The site on ubiquitin-related modifier 1 homolog from Chlamydomonadales posed a mixed chemical problem. Its strands exposed leucine, valine and isoleucine side chains, while the neighbouring loop and helix carried several acids. A binder had to cover a greasy surface and also accommodate carboxylates, which are costly to take out of water.

Target sequence: MVKVKIEFSGGLELLFGNQKQHDVDVPVQEGKQLTAGHLIAWTRDNMLRERPELFVKGHTVRPGILVLINECDWELSGATESTISDGDVVVFISTLHGG

Starting nanobody (VHH, 118 residues): QGQLVESGGGLVQPGGSLRLSCADAGDAFGLRTSAWYRQAPGKERELVARITNDGGTKYADFVKGRFTISRDNAKSTLYLQMNSLKPEDTAMYYCARVSRGRGLELYWGQGTRVTVSA

Predicted starting complex, target first:
């Protein structure tokens, strides 16, 4: 299990019960690391309440969603291949409200 | 403090170029990810380009080599160099940066209009 704080912003929280912050325990196979891509898939499958096309596209987030890991843009650590460690904060920011 | 002000928009012919600028009185561009978004009439706001605090860049698929995002931290200014402009690029262009509010959020400028027309 990896303990992660997930935050949603920019209207994305509406797809997740209008709750911005979620403390979750994500199961990980023994000997494996949690990646951001795995976290996105798990979040889609276990937390998303509606309209999956507004959160995911293929194996990543919908274009235009910014992803931050501990306040750093995930591209700095490998995007979907970024490793998510115990206690990390992952933020998804969208423009569903149109800004 | 905290205000983002875009400039450099205007009317340009297809194939032309424009350079958009965004001044940040809050001097925070070097701290977090900054971006350009655009919104055409009747469409949703969409990401054009973004730049990380470490200088990494990413572009929307429709940009594909025509635009370049850059930043001058000494001047607290974000740029978008737009080349080979097409009528489809006509939109209001917005500067944004990630900021800490009641969580991490995008902080927006007022926009600058780009019109690409013969």
């Amino acid at each position: 299990m990896v303990k992660v704080k997930i935050e949603f912003s920019g209207g994305l929280e509406l797809l997740f019960g209008n709750q911005k912050q979620h403390d979750v325990d994500v199961p990980v196979q023994e000997g494996k690391q949690l990646t951001a891509g795995h976290l996105i898939a798990w979040t889609r499958d276990n937390m998303l309440r509606e309209r999956p096309e507004l959160f995911v596209k293929g194996h990543t987030v919908r274009p235009g969603i910014l992803v931050l890991i501990n306040e750093c843009d995930w591209e700095l650590s490998g995007a979907t291949e970024s490793t998510i460690s115990d206690g990390d904060v992952v933020v998804f920011i969208s423009t569903l409200h149109g800004g | 403090q905290g205000q983002l002000v875009e400039s450099g928009g205007g009317l340009v012919q297809p194939g032309g170029s424009l350079r958009l600028s965004c001044a940040d009185a809050g001097d925070a561009f070097g701290l977090r990810t900054s971006a350009w978004y655009r919104q055409a009439p009747g469409k949703e706001r969409e990401l054009v380009a973004r730049i990380t605090n470490d200088g990494g860049t990413k572009y929307a698929d429709f940009v594909k080599g025509r635009f370049t995002i850059s930043r001058d931290n000494a001047k607290s200014t974000l740029y978008l160099q737009m080349n080979s402009l097409k009528p489809e690029d006509t939109a209001m262009y917005y500067c944004a940066r990630v900021s800490r509010g009641r969580g991490l959020e995008l902080y927006w400028g007022q926009g600058t209009r780009v019109t690409v027309s013969a």

Residues were numbered sequentially along each chain, without an antibody numbering scheme. All structures were computed, and every change in binding reflects a model's assessment of the interface rather than a measurement.

In the starting model, binder V98, L104 and L106 in CDR3 covered the hydrophobic patch formed by target L66, L68, V91 and I93. Binder R32, R50, K58 and R100 formed salt bridges with the acidic cluster of target E71, D73 and E75. From the framework, binder Y37, E44, L47 and W108 reached the target loops around R62, G64 and T95. This design was the first lead.

## Candidate 1: L106M

With L106M engineered into the binder, the target was predicted to find it a looser partner. Binder L106 in CDR3 had rested against target L66 and I93, whereas the methionine variant could not be placed reliably. Methionine is also hydrophobic, so the loss may have reflected its longer, more flexible, unbranched shape. The starting design remained the current lead.

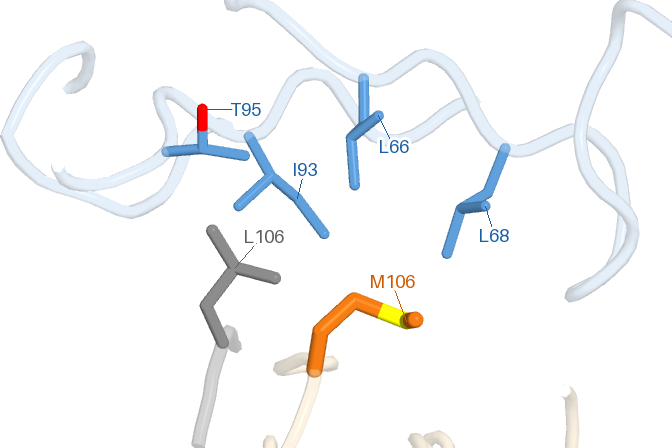
L106M is shown with the old side chain in gray, the new one in orange, and target L66, L68, I93 and T95 in blue. In every panel, a dashed line is a polar contact in that particular model; only those that persist from model to model count as bonds in the text.

## Candidate 2: K58V

With the current lead as the baseline, K58V greatly raised predicted affinity. Binder K58 in CDR2 had lain against target E75 and formed a salt bridge with it. Valine kept the contact without the charge, while binder R50 lost its close packing with target D73 and E75 but retained both salt bridges.

These losses alone did not explain the gain. Exposed salt bridges often contribute little, and a compact side chain may have been cheaper to hold in place than a flexible lysine. K58V was carried forward.

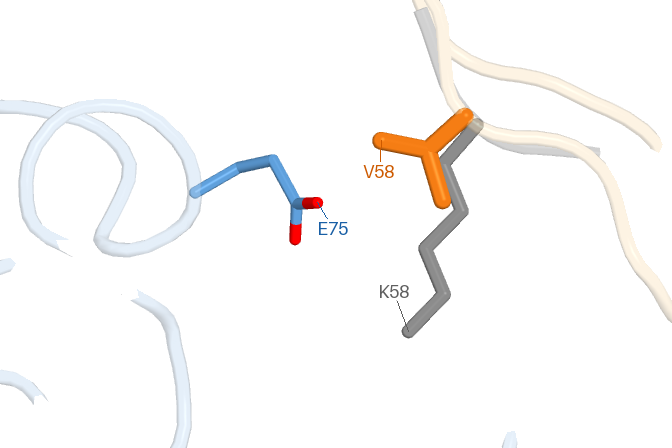
K58V is shown beside target E75.

## Candidate 3: E105I

The model suggested that E105I severely hindered recognition of the target. Binder E105 in CDR3 had only grazed target S9 and I93, yet the isoleucine variant had no dependable binding mode. Such faint contacts did not account for the result. The glutamate may have supported the loop's shape or favored a water-facing orientation, and it was retained.

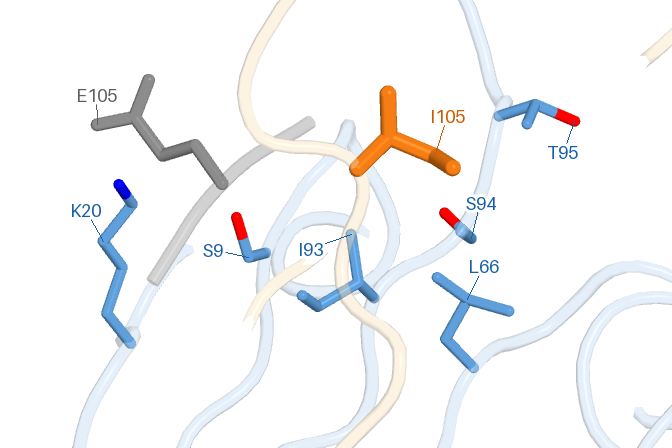
E105I is overlaid on the earlier design's pose, near target S9, K20 and I93.

## Candidate 4: T52E

Within the binder, T52E sharply decreased computed affinity. Binder T52 in CDR2 had sat against target D73 and L76, and no trustworthy complex emerged with glutamate. The likely cause was a longer, negatively charged side chain placed next to a target carboxylate. The mutation was dropped.

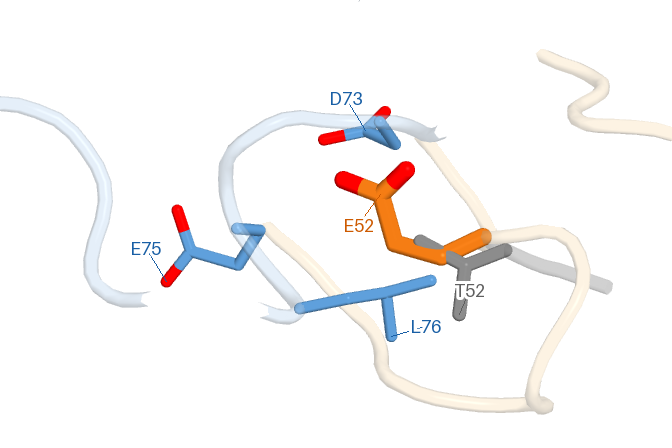
T52E is overlaid on the earlier design's pose, beside target D73, E75 and L76.

## Candidate 5: R50E

Once it carried R50E, the binder was expected to be a far looser partner. Binder R50 in CDR2 had formed salt bridges with both target D73 and E75, and the variant's placement was uncertain. Reversing the charge presumably turned attraction into repulsion. The current lead kept its arginine.

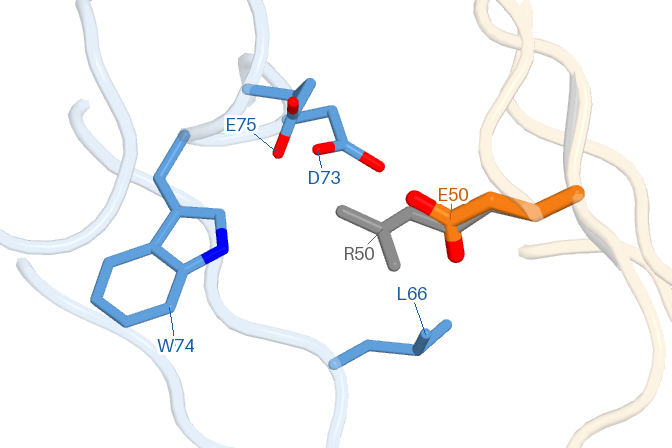
R50E is superimposed on the earlier design's pose, with target L66, D73, W74 and E75.

## Candidate 6: R50Q

Relative to the current lead, R50Q greatly lowered modelled affinity. Glutamine could donate hydrogen bonds but could not reproduce the salt bridges to target D73 and E75, and again no reliable pose was found. Since a neutral residue also fared badly, repulsion was probably only part of the trouble with glutamate. Arginine's charge or reach seemed to matter, and it stayed.

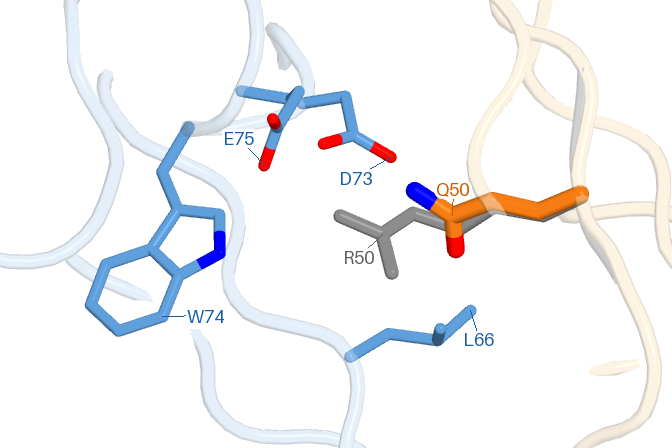
R50Q is laid onto the earlier design's pose, near target D73, W74 and E75.

## Candidate 7: T33I

The model indicated that T33I enhanced recognition. Binder T33 in CDR1 had hydrogen-bonded to target D73. Isoleucine gave up that bond and instead fitted against target L68 and D73, while binder L104 lost its contact with L68.

In CDR2, binder N53 gained hydrogen bonds to the backbone of target E71 and D73, along with a contact to target C72. The benefit may have come from both the new hydrophobic contact and this closer seating of CDR2. T33I joined K58V in the current lead.

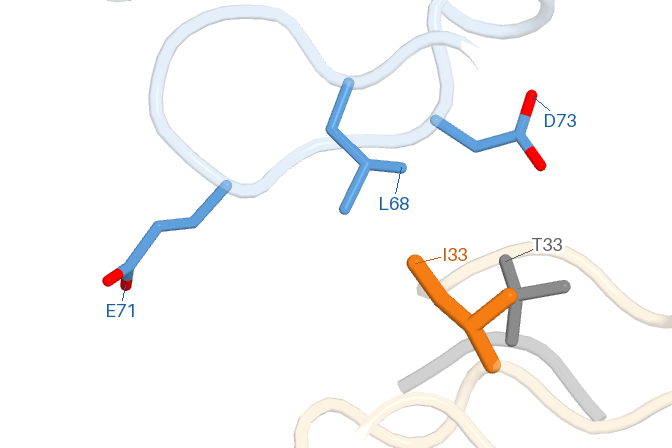
T33I is shown with target L68, E71 and D73.

## Candidate 8: N53P

The N53P change strongly decreased the binder's predicted affinity. Besides its hydrogen bonds to the target backbone, N53 had touched target C72 and L76. Proline, which has no hydrogen bond donor, made no persistent contact.

Binder R50 regained packing with target D73 but lost its salt bridge to E75, and binder D54 came away from target L76. That spread of changes suggested that proline's rigid ring had also disturbed CDR2. The mutation was discarded.

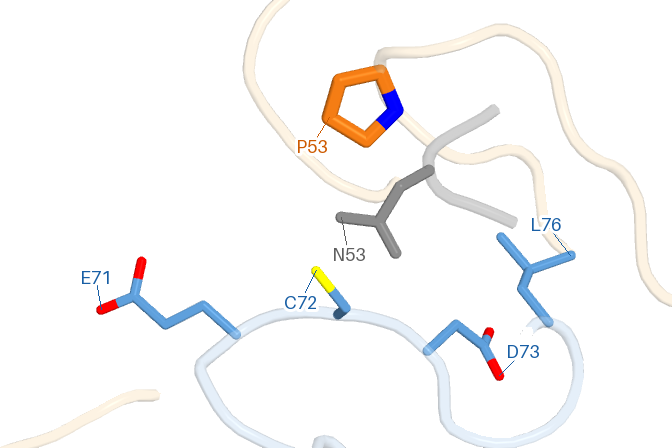
N53P is shown beside target E71, C72, D73 and L76.

## Candidate 9: N53M

With N53M built in, the target was predicted to find the binder a much looser partner. Methionine held no lasting contact where asparagine had engaged target E71, C72, D73 and L76. It imposes none of proline's backbone constraints, so the loss common to both variants was probably the amide's hydrogen bonding to the target backbone. Binder N53 was kept.

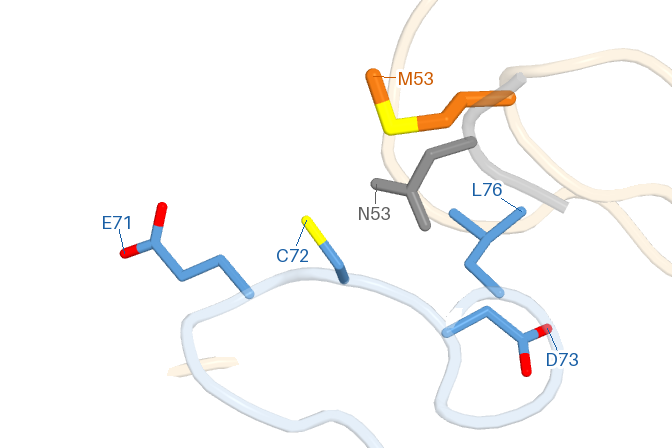
N53M is shown near target E71, C72, D73 and L76.

## Candidate 10: R50L

Against the current lead, R50L lowered computed affinity by a wide margin. Leucine offered only hydrocarbon where arginine had paired with target D73 and E75, and the model could not settle on a complex. Acidic, neutral polar and hydrophobic replacements had now all fared badly, which pointed to a need for a long, positive side chain. The lead was unchanged.

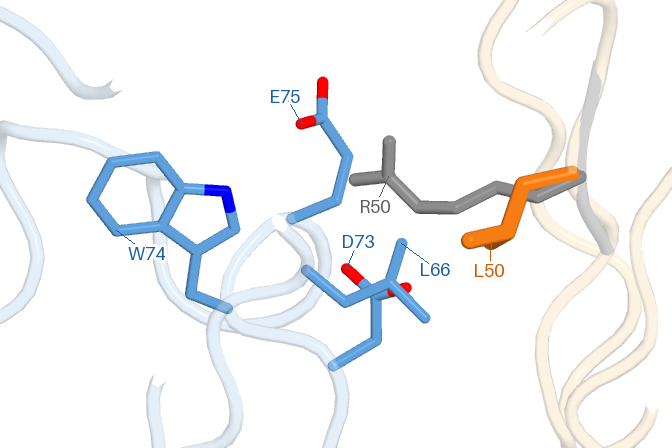
R50L is overlaid on the earlier design's pose, with target L66, D73, W74 and E75.

## Candidate 11: V58Y

The model suggested that V58Y hindered recognition. Tyrosine lay against target E75 as valine had, but binder N53 lost its contact with target C72. The bulky ring may have nudged CDR2 out of position. Valine had outperformed both lysine and tyrosine, consistent with a preference for a compact residue, and it remained in the lead.

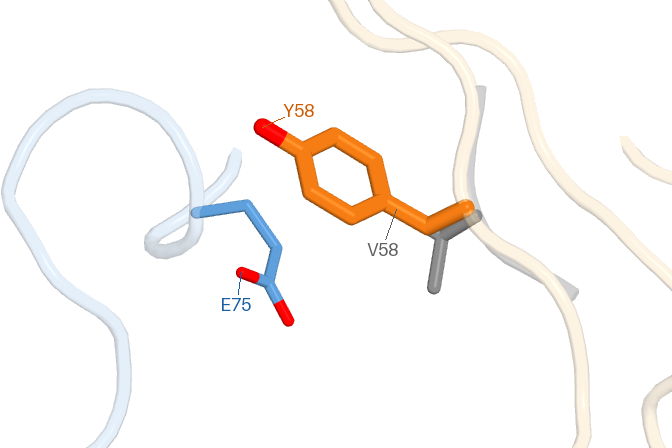
V58Y is shown next to target E75.

## Candidate 12: E105L

Within CDR3, E105L greatly decreased the binder's expected affinity. The glutamate had still made only marginal contact with target S9 and I93, and the leucine variant yielded no credible pose. The contacts again left the loss unexplained, although the similar result with isoleucine argued against side-chain branching as the sole cause. The mutation was set aside.

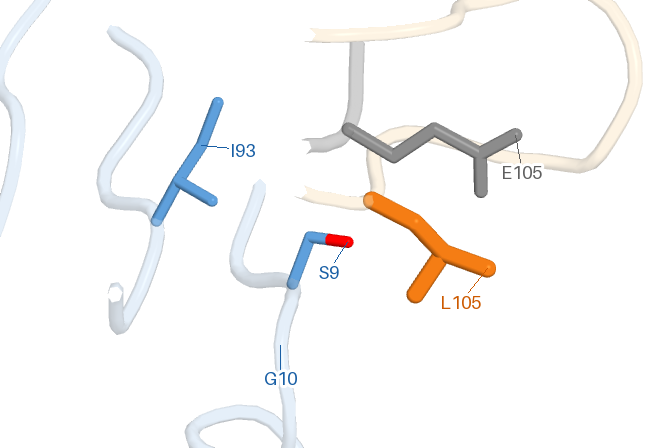
E105L is shown with target S9, G10 and I93.

## Candidate 13: I33M

Engineering I33M into the binder made it a looser partner in the prediction. Methionine preserved isoleucine's contacts with target L68 and D73 and also reached target L66, while binder L104 regained target L68. The broader contact therefore did not explain the outcome. Ordering a flexible methionine may have cost more than the extra packing returned, and I33 stayed.

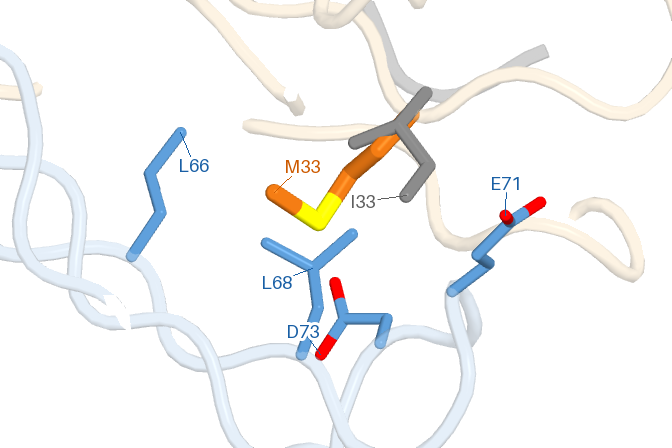
I33M is shown among target L66, L68, E71 and D73.

## Candidate 14: L104N

Compared with the current lead, L104N steeply lowered predicted affinity. Binder L104 in CDR3 had leaned on target V91 and made backbone hydrogen bonds with target E7 and S9. Asparagine merely brushed target E7, S9 and I93.

Farther away, binder Y37 lost its packing with target G64, binder E44 its salt bridge to target R62, and binder L106 its contact with target L66. A salt bridge gained between binder R32 and target E71 did not compensate. The leucine appeared to be a hydrophobic anchor that helped orient the whole binder, and it was retained.

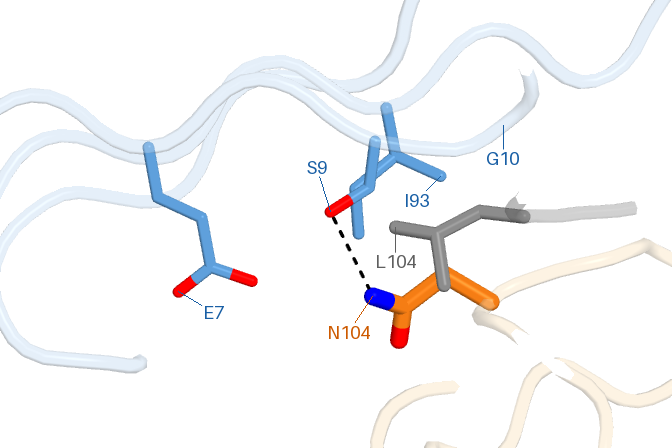
L104N is shown with the old binder laid onto the new pose, near target E7, S9, G10 and I93.

## Candidate 15: L106T

According to the model, L106T badly hindered recognition. In place of leucine's fit against target L66 and I93, there was no well-defined complex. Threonine is shorter and carries a hydroxyl, so it probably covered those nonpolar side chains poorly. The current lead stood.

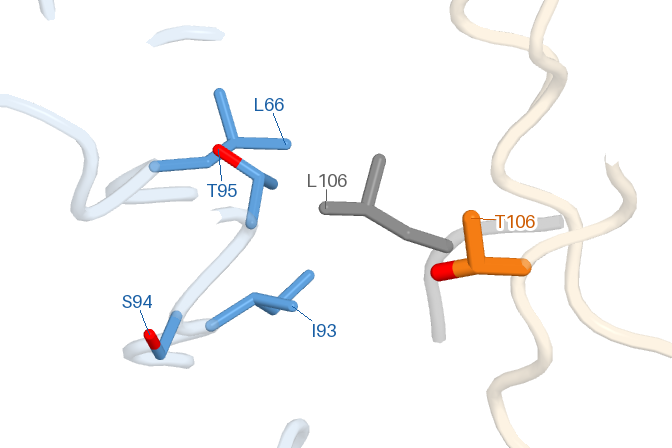
L106T is shown beside target L66, I93, S94 and T95.

## Candidate 16: G103V

Within the binder, G103V increased modelled affinity. Binder G103 in CDR3 had scarcely reached target E7, whereas valine nestled against target E7, K20 and Q21. Neighbouring binder L104 lost its backbone hydrogen bond to target E7 but kept the one to S9.

Glutamate, lysine and glutamine all have hydrocarbon stems beneath their polar tips, and these plausibly suited a small nonpolar partner. Replacing glycine may also have stiffened the loop. G103V was carried forward with T33I+K58V.

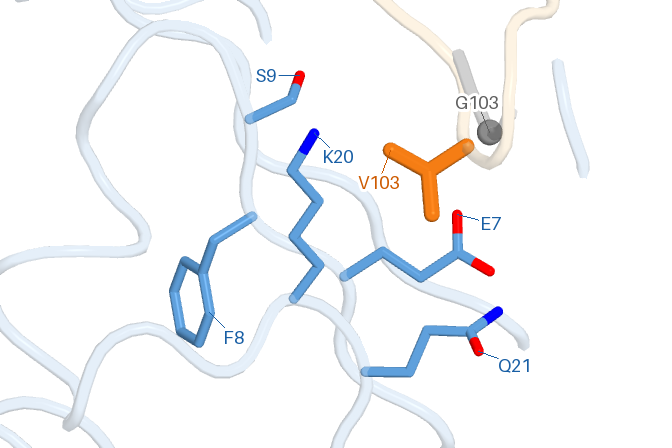
G103V is shown with target E7, F8, S9, K20 and Q21.

## Candidate 17: V103R

With V103R in place, the target was expected to find the binder a far looser partner. Valine's packing against target E7, K20 and Q21 disappeared, and arginine's positive charge ended up close to that of K20 without pairing with E7. Binder I33 gained a contact with target D73, but target E71 lost both its contact with binder L31 and its salt bridge to binder R100. Repulsion and added bulk probably shifted the loops, and valine was kept.

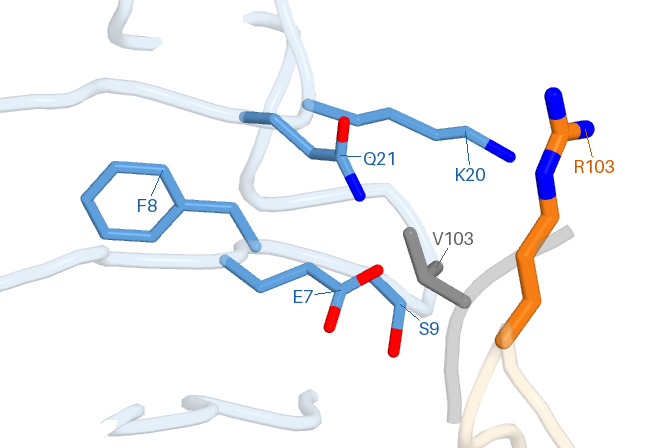
V103R is shown near target E7, K20 and Q21.

## Candidate 18: L106Q

Taking the current lead as the baseline, L106Q greatly lowered computed affinity. Leucine had covered target L66 and I93, and the glutamine variant could not be positioned with any certainty. Burying an amide against hydrocarbon would likely have left its hydrogen bonds unsatisfied. Together with the methionine and threonine results, this suggested that both leucine's hydrophobicity and its shape mattered. The mutation was rejected.

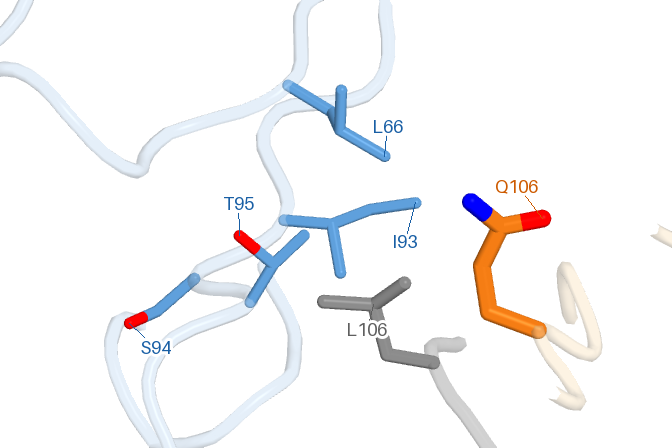
L106Q is shown with target L66, I93, S94 and T95.

## Candidate 19: E105I

The model suggested that E105I, now made in a lead containing T33I and G103V, again severely hindered recognition. Binder E105 had lightly touched target S9, K20 and I93, and the variant had no reliable pose. A loose attraction to target K20 was conceivable, but the contacts were too slight to explain so large a loss. The current lead was unchanged.

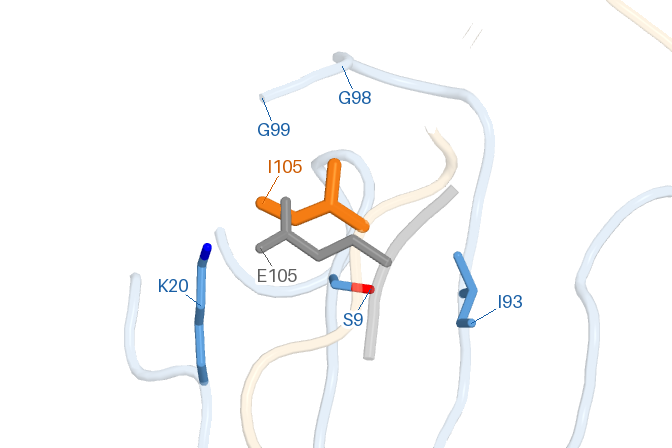
E105I is superimposed on the earlier design's pose, with target S9, K20, I93, G98 and G99.

## The final design

The best design overall was T33I+K58V+G103V. It was predicted to bind far better than the starting nanobody, and its interface was modelled with confidence.

Final sequence: QGQLVESGGGLVQPGGSLRLSCADAGDAFGLRISAWYRQAPGKERELVARITNDGGTVYADFVKGRFTISRDNAKSTLYLQMNSLKPEDTAMYYCARVSRGRVLELYWGQGTRVTVSA

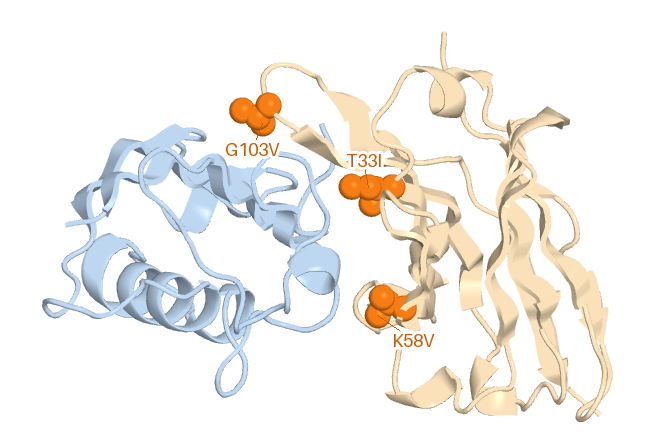
The final complex is shown with the target in pale blue, the binder in pale orange, and the side chains of T33I+K58V+G103V as orange spheres.

## What this target wants from a binder

Over the target's hydrophobic strands, the predictions favored branched aliphatic side chains: binder I33 on target L68, binder L104 on target V91, and binder L106 on target L66 and I93. At the acidic cluster they favored specific polar partners, with binder R50 bridging target D73 and E75 and binder N53 hydrogen-bonding to the backbone of target E71 and D73. Between those two binder residues, a small neutral T52 was preferred to an acid.

Compact valines did best at binder positions 58 and 103, even though their target neighbours were charged or polar. Binder E105 was worth keeping despite its minimal contact. Binder L31, Y37, E44, D54, V98, R100 and W108 also touched the target in the final model, but their importance was not tested.

The predictions argued against removing the charge at binder position 50 or the amide at 53, and against polar residues at 104 or 106 and aliphatic ones at 105. They also disfavored placing like charges beside target D73 or K20, putting a bulky ring at binder position 58, and swapping a well-fitted branched residue for methionine. An extra contact or salt bridge did not by itself improve predicted binding, which appeared to depend more on each side chain's fit to its surroundings.